# Reviewing a nanobody against a ribbon-helix-helix protein

A lone tyrosine, the only one in the target sequence, lay in a largely helical site on this ribbon-helix-helix domain-containing protein from Alphaproteobacteria. The binder was a 126-residue nanobody. All structures and outcomes here came from computational predictions of the interface, not from measurements.

Target: MNLIKKSFTLEGHKTSIALEPEFWEALGKLAEMSDSSLPKLISSIDENRSNRPLASAIRVYCLTAKIK

Starting nanobody: EVQLVESGGGLVQAGDSLRLSCTASGRTILVFPVAWFRQAPGKEREFVSVINAVYGTTDYADSVRGRFSISADSAKNTVYLQMNSLKPEDTAVYYCAVKGVDSAGSLYSPEGYGHWGQGTQVTVSS

Backbone model:
Amino acid sequence: MNLIKKSFTLEGHKTSIALEPEFWEALGKLAEMSDSSLPKLISSIDENRSNRPLASAIRVYCLTAKIK
Amino acid sequence: EVQLVESGGGLVQAGDSLRLSCTASGRTILVFPVAWFRQAPGKEREFVSVINAVYGTTDYADSVRGRFSISADSAKNTVYLQMNSLKPEDTAVYYCAVKGVDSAGSLYSPEGYGHWGQGTQVTVSS
């Protein structure tokens, strides 16, 4: 295993996020496809996650179905 | 946190065009699917159009296909709905909404969306 830990500043606080390598790879590709950066994408997910834990929100985002 | 503001609604005649805008204050919304729904008096909210700018994909309700066009401007954090050849049947309050990460609902139903604007009225007279 296993989980890879990365740190980000979100809303002025340092936050550590641990995800499987496959999710870091998927998230990086999604940031590239959206002409964004990994920190910006994570910040957007963090703001839109409501009460869902951040790592869970990121994993769900990576699995969100395309329109078609 | 995410605040959505629709604009561009109004009273127009059948056959006219309008362009609606949906702008988010704060963080970008374009990393999520963004949709337009509409609600006529006495009816439930119904799907109009959706865009996923990450994948570059769009879809439309059959009743508006070929007349409406959805687009996005990432620099302005804004989604547009260009409405051409308007009909009295298009009269409704139009809402923009952002797909929620914690939501299991379909892209085509209101339950799939976590953040909503307050709506903008579109009235099309004969």

Numbering runs sequentially along each chain, without an antibody scheme. Initially, the binder's CDR1 met that tyrosine, Y61, and the target helix around S44. CDR2 lay against target M33, K66 and I67, while CDR3 reached target N48, S50 and V60. Each variant was compared with the reference, the best design up to that point.

## Y55→G

This CDR2 variant was predicted to bind more strongly than the starting design. The tyrosine had rested on target M33 and K66, whereas glycine only grazed A65, K66 and K68. Binder N52 gained a hydrogen bond to the target's I67 backbone, and binder V54 moved from target M33 to A65. Removing the ring may have let the loop settle against the target's C-terminal end. This became the reference.

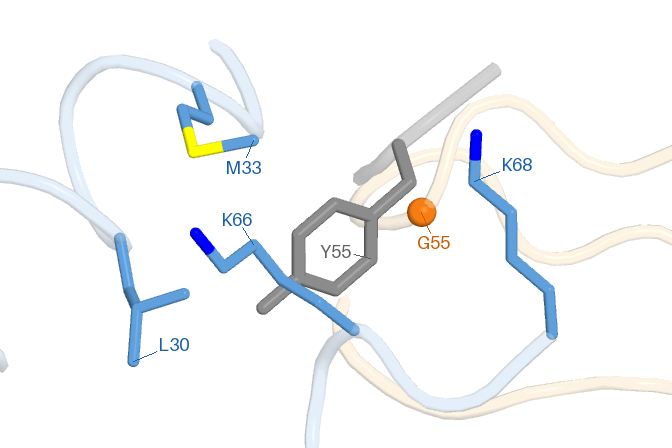
Y55→G near target L30, M33, K66 and K68, with the old side chain gray, the new one orange and target residues blue. The close-ups each come from a single predicted structure, whose polar contacts are dashed; only those that persist from model to model count as bonds in the text.

## R27→E and F32→Q

This CDR1 variant was expected to bind far less avidly, and no reliable pose emerged. R27 had formed a salt bridge with target E11 and hydrogen bonds with S43 and E47. F32 had nestled among target S44, I45, N48 and Y61. Either placing a negative charge beside glutamates or losing the aromatic ring could have been responsible.

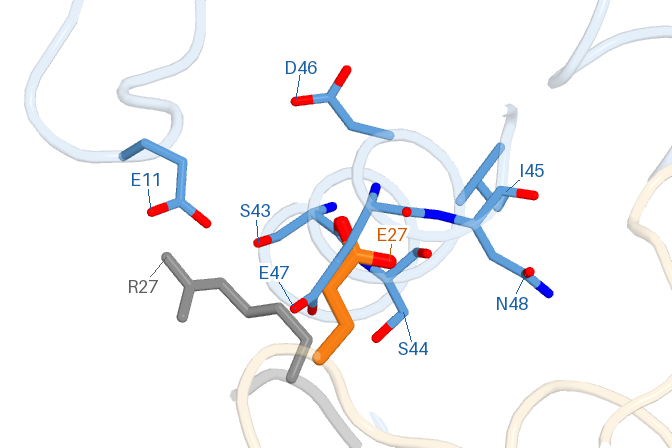
R27→E, laid onto the earlier pose, near target E11, S43, S44 and E47.

## T57→R

Under this CDR2 swap, predicted affinity went down. Threonine had brushed target K68, and arginine only brushed I67. Binder N52 lost its hydrogen bond to the target's I67 backbone, and binder K99 lost its backbone bond to target N48. In this setting, arginine seemed to disturb other contacts while adding little.

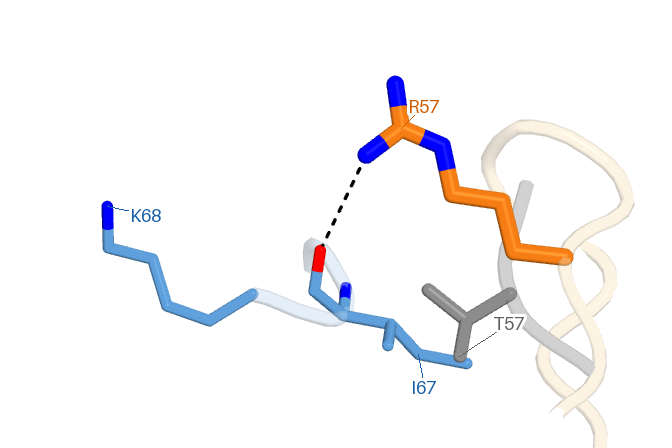
T57→R beside target I67 and K68.

## G100→Q

With this CDR3 swap, the modelled hold on the target was essentially unchanged. Glycine had skimmed target N48, and glutamine skimmed both N48 and S50. Binder D102 gained a salt bridge with target R52 without evident benefit, and the reference stayed.

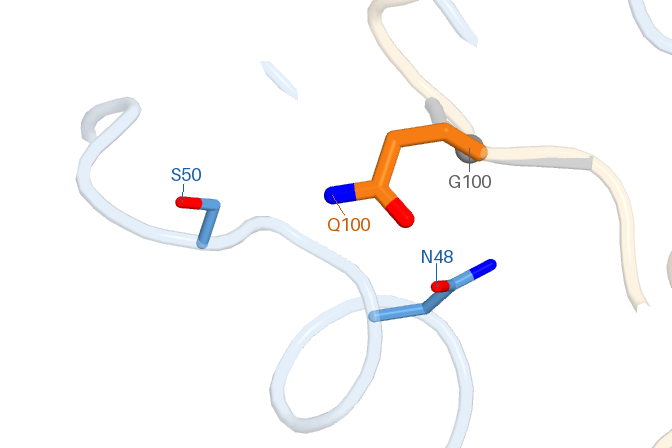
G100→Q beside target N48 and S50.

## S103→H and L107→M

These CDR3 swaps modified the binder, and its computed affinity fell. Histidine lost serine's faint contact with target V60 and T64, while methionine leaned on target I67 more firmly than leucine had. Binder N52 again lost its bond to the I67 backbone, which may have outweighed the added packing.

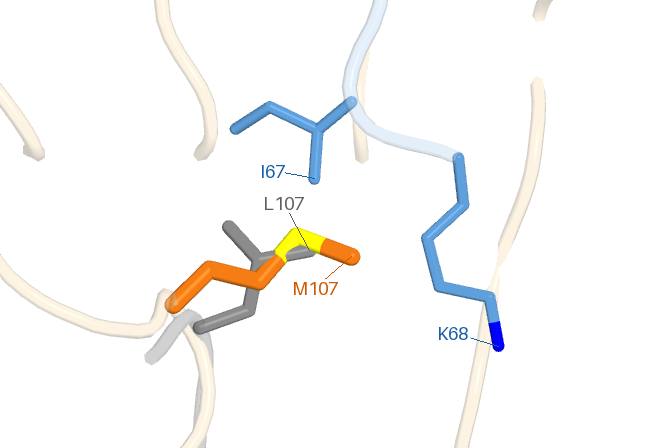
L107→M beside target I67 and K68.

## A53→T

With this CDR2 swap, the binder was predicted to grip about the same. Alanine had made no lasting contact, and threonine just reached target M33 and S34, apparently too lightly to matter. It was not kept.

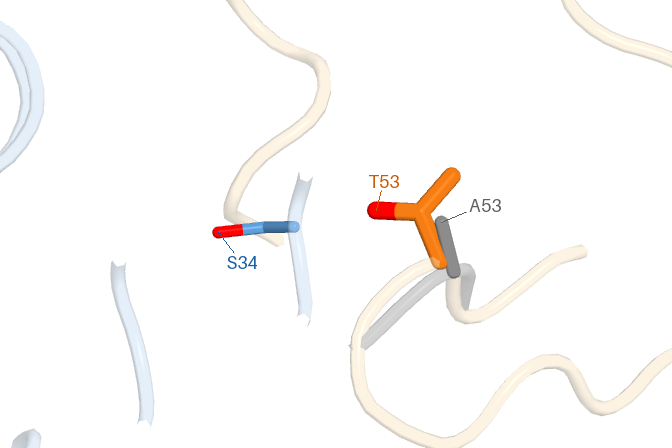
A53→T beside target S34.

## G26→V and T57→P

This variant was predicted to bind less strongly than the reference. In CDR1, a light touch moved from target E47 to N48, while the CDR2 proline settled against target M33 and I67. The pose shifted, costing binder V2 and R27 their packing on target E47, and binder N52 its bond to the I67 backbone. Both swaps restrict backbone freedom, so either might have forced the move.

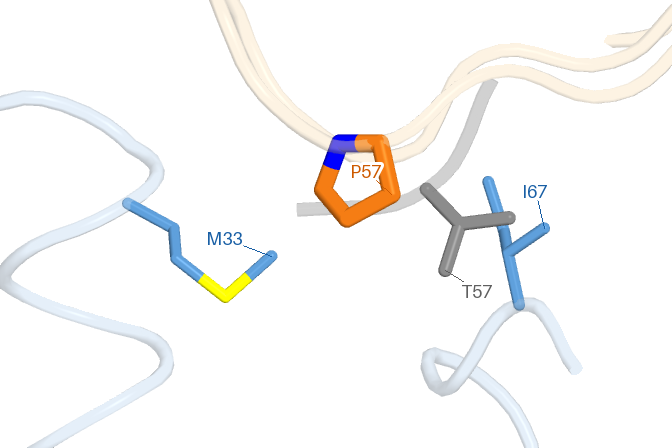
T57→P near target M33 and I67, with the old binder laid onto the new pose.

## T57→R, G100→Q and L107→V

This combination was expected to bind less avidly. R57 grazed target I67 and Q100 grazed N48 and S50, as each had alone. The shorter V107 lost leucine's slight contact with target I67 and K68. Binder N52 lost its bond to the I67 backbone, and nothing substantial appeared to replace it.

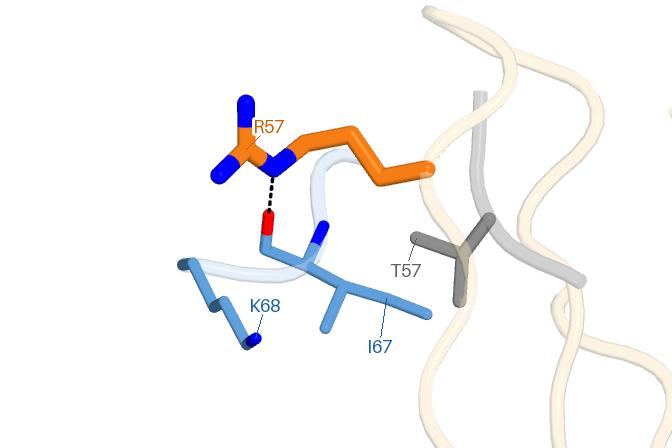
T57→R, from the three-swap variant, beside target I67 and K68.

## V31→E

Under this CDR1 swap, predicted affinity dropped sharply, leaving no dependable pose. Valine had packed against target L41 and made a backbone hydrogen bond to Y61. A carboxylate probably could not shed its water cheaply against that leucine.

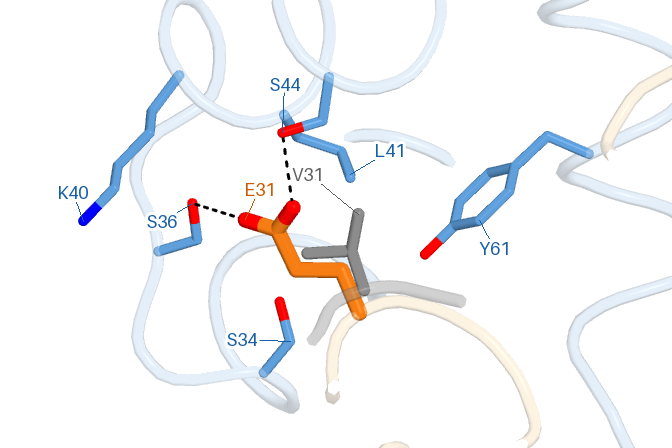
V31→E near target L41, S44 and Y61.

## G55→L and S103→N

With these swaps, the modelled hold loosened. Leucine restored the CDR2 packing on target M33 and K66, while asparagine in CDR3 lost serine's slight contact with target V60 and T64. As with the original tyrosine, binder N52 lacked its bond to the I67 backbone and binder V54 no longer packed on target A65. This suggested that bulk at 55 displaced the loop, although the second swap may have contributed.

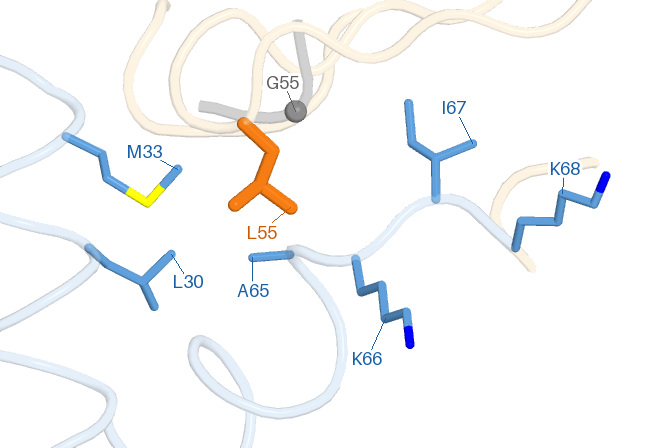
G55→L near target M33, A65, K66 and I67.

## T57→R, K99→L and L107→V

With these three swaps, the binder's computed affinity rose. In CDR3, L99 kept lysine's backbone hydrogen bond to target N48 and added packing on K68, where V107 also settled. R57 only brushed target I67 and K68. Binder N52 traded its bond to the I67 backbone for one to the K68 backbone.

Since the other two swaps had appeared together in a weaker variant, K99→L was the likeliest contributor, though it was never tested alone. Leucine may have removed repulsion between two lysines while offering the target's lysine a nonpolar surface. All three swaps entered the reference.

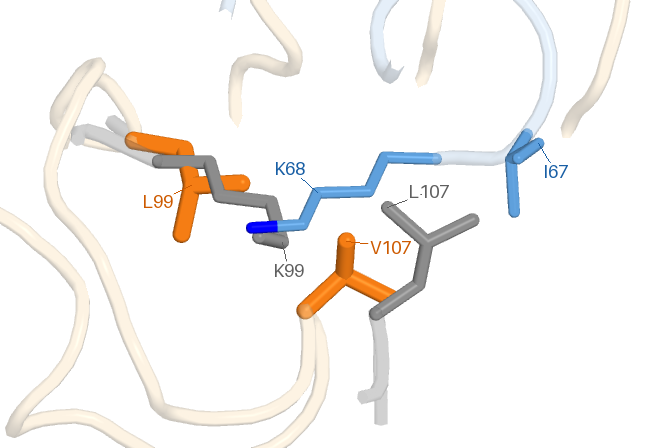
K99→L and L107→V beside target I67 and K68.

## N52→D

With this CDR2 swap, the binder was predicted to grip far worse, and no trustworthy pose was found. Asparagine had hydrogen-bonded to the backbone of target A65 and K68. Aspartate has nearly the same shape but lacks the amide donor, so it probably faced backbone oxygens with an unsatisfied negative charge.

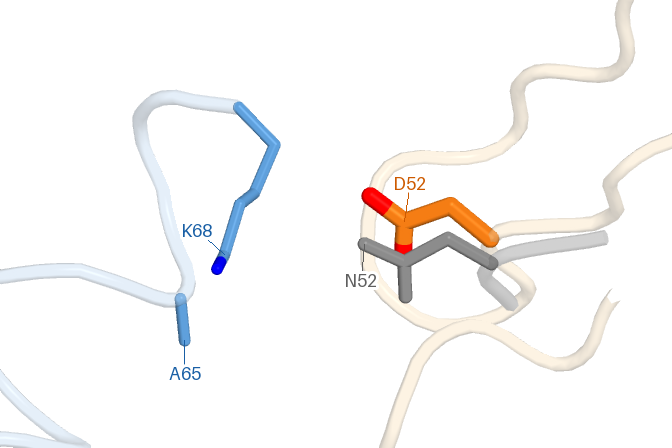
N52→D beside target A65 and K68.

## F32→W

This CDR1 variant was predicted to bind far less strongly and could not be placed with confidence. Phenylalanine had fitted among target S44, I45, N48 and Y61. Tryptophan is also aromatic, so the result suggested a space too tight for its larger ring system.

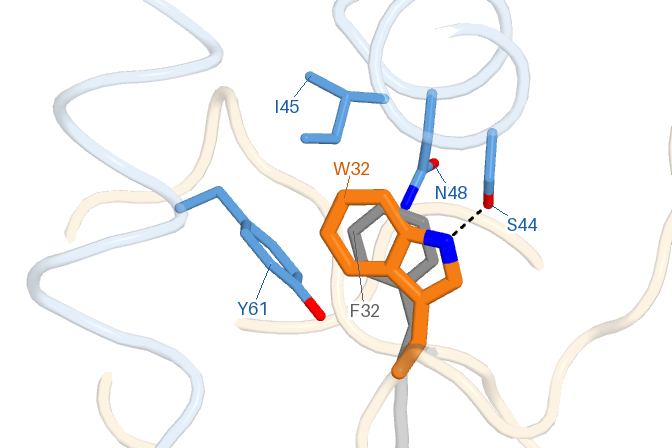
F32→W among target S44, I45, N48 and Y61.

## G100→Q and G112→A

This CDR3 variant was expected to bind more avidly. Where glycine had only skimmed target N48, Q100 packed against S50. Binder V101 gained a backbone hydrogen bond to target N48 and packing on Y61, and binder D102 bonded to the target's S50 backbone. Position 112 made no steady target contact before or after.

Replacing two glycines may have stiffened the loop in a useful shape. G100→Q alone had been neutral on an earlier reference, so neither swap could take sole credit. Both were carried forward.

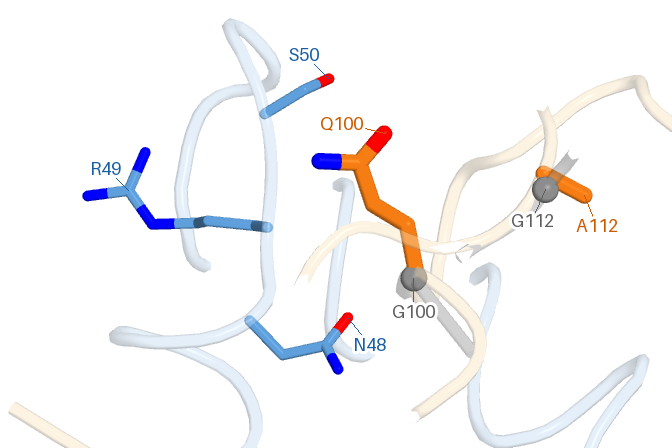
G100→Q and G112→A, shown with target N48, R49 and S50.

## F32→T and P33→Y

Under these CDR1 swaps, predicted affinity plunged and no convincing pose remained. Threonine was probably too small to replace the ring beside target I45 and Y61. Tyrosine may also have crowded target K68, where the proline had rested, but the two effects could not be separated.

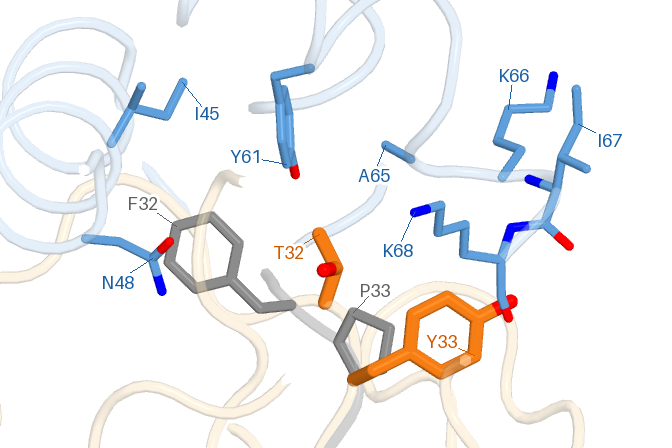
F32→T and P33→Y, laid onto the earlier pose, near target I45, N48, Y61 and K68.

## S103→V

With this CDR3 swap, the modelled hold loosened greatly. Serine's backbone had hydrogen-bonded to target K68, whereas valine only grazed S50. Binder P33 lost its packing on K68, and binder N52 its bond to that residue's backbone. The branched side chain may have reshaped the loop and disrupted the contacts around the target's end.

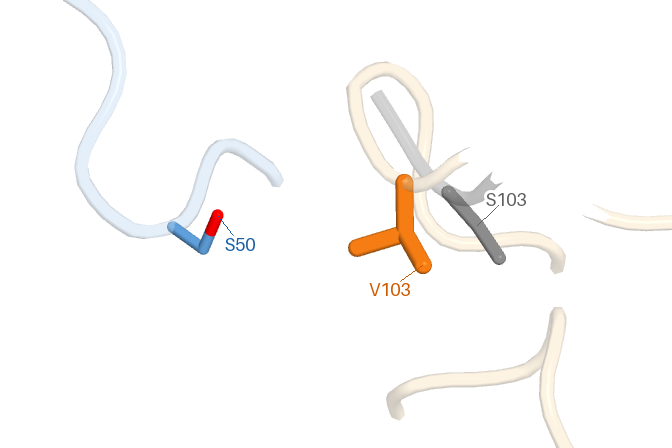
S103→V beside target S50.

## R27→K, V101→R and G105→E

With these swaps, computed affinity fell steeply. In CDR1, lysine kept the charge but lost arginine's salt bridges with target E11 and E47 and its hydrogen bond to S43. In CDR3, R101 kept the backbone bond to target N48 but lost valine's packing on N48, R49 and Y61. Position 105 still only brushed target K68, and binder D102 let go of target S50. Losses in either loop could have explained the fall.

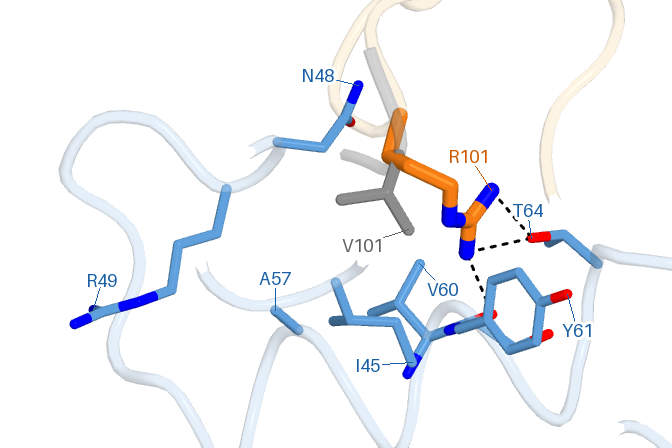
V101→R near target N48, R49, V60 and Y61.

## The best design and what the predictions favored

The best design carried Y55→G, T57→R, K99→L, G100→Q, L107→V and G112→A. It was predicted to bind far better than the start, with moderate confidence in the modelled interface.

Final nanobody: EVQLVESGGGLVQAGDSLRLSCTASGRTILVFPVAWFRQAPGKEREFVSVINAVGGRTDYADSVRGRFSISADSAKNTVYLQMNSLKPEDTAVYYCAVLQVDSAGSVYSPEAYGHWGQGTQVTVSS

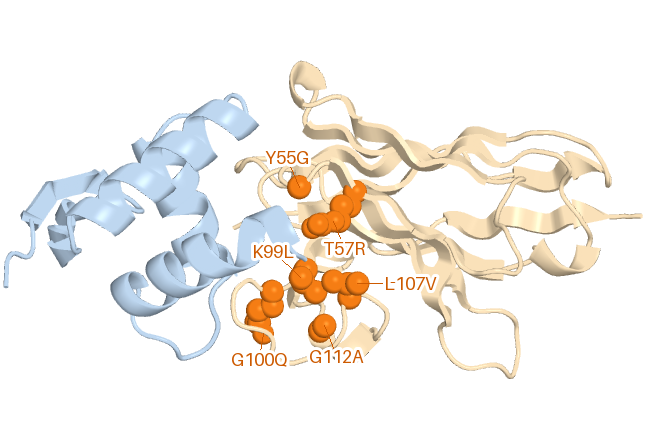
The whole final complex, with the target pale blue, the binder pale orange and side chains that differ from the start as orange spheres.

In CDR1, the predictions favored a nonpolar V31 against target L41 and phenylalanine at 32 between target I45 and Y61. They also supported keeping R27 beside target E11 and E47, although it was only changed alongside other swaps.

At the target's C-terminal end, they favored glycine at binder position 55, the amide of N52 and a small serine at 103. Binder P33, L99 and V107 supplied nonpolar packing around target K68. Along target N48 to R52, the best model used backbone bonds from binder L99 and V101, packing from Q100 and V101, and hydrogen bonds and a salt bridge from D102.

The clearest things to avoid were a carboxylate at binder position 31 or 52, a larger ring at 32 and valine at 103. Bulk at 55 was also disfavored. Extra packing did not help when the pose lost N52's bond to the target backbone without a replacement.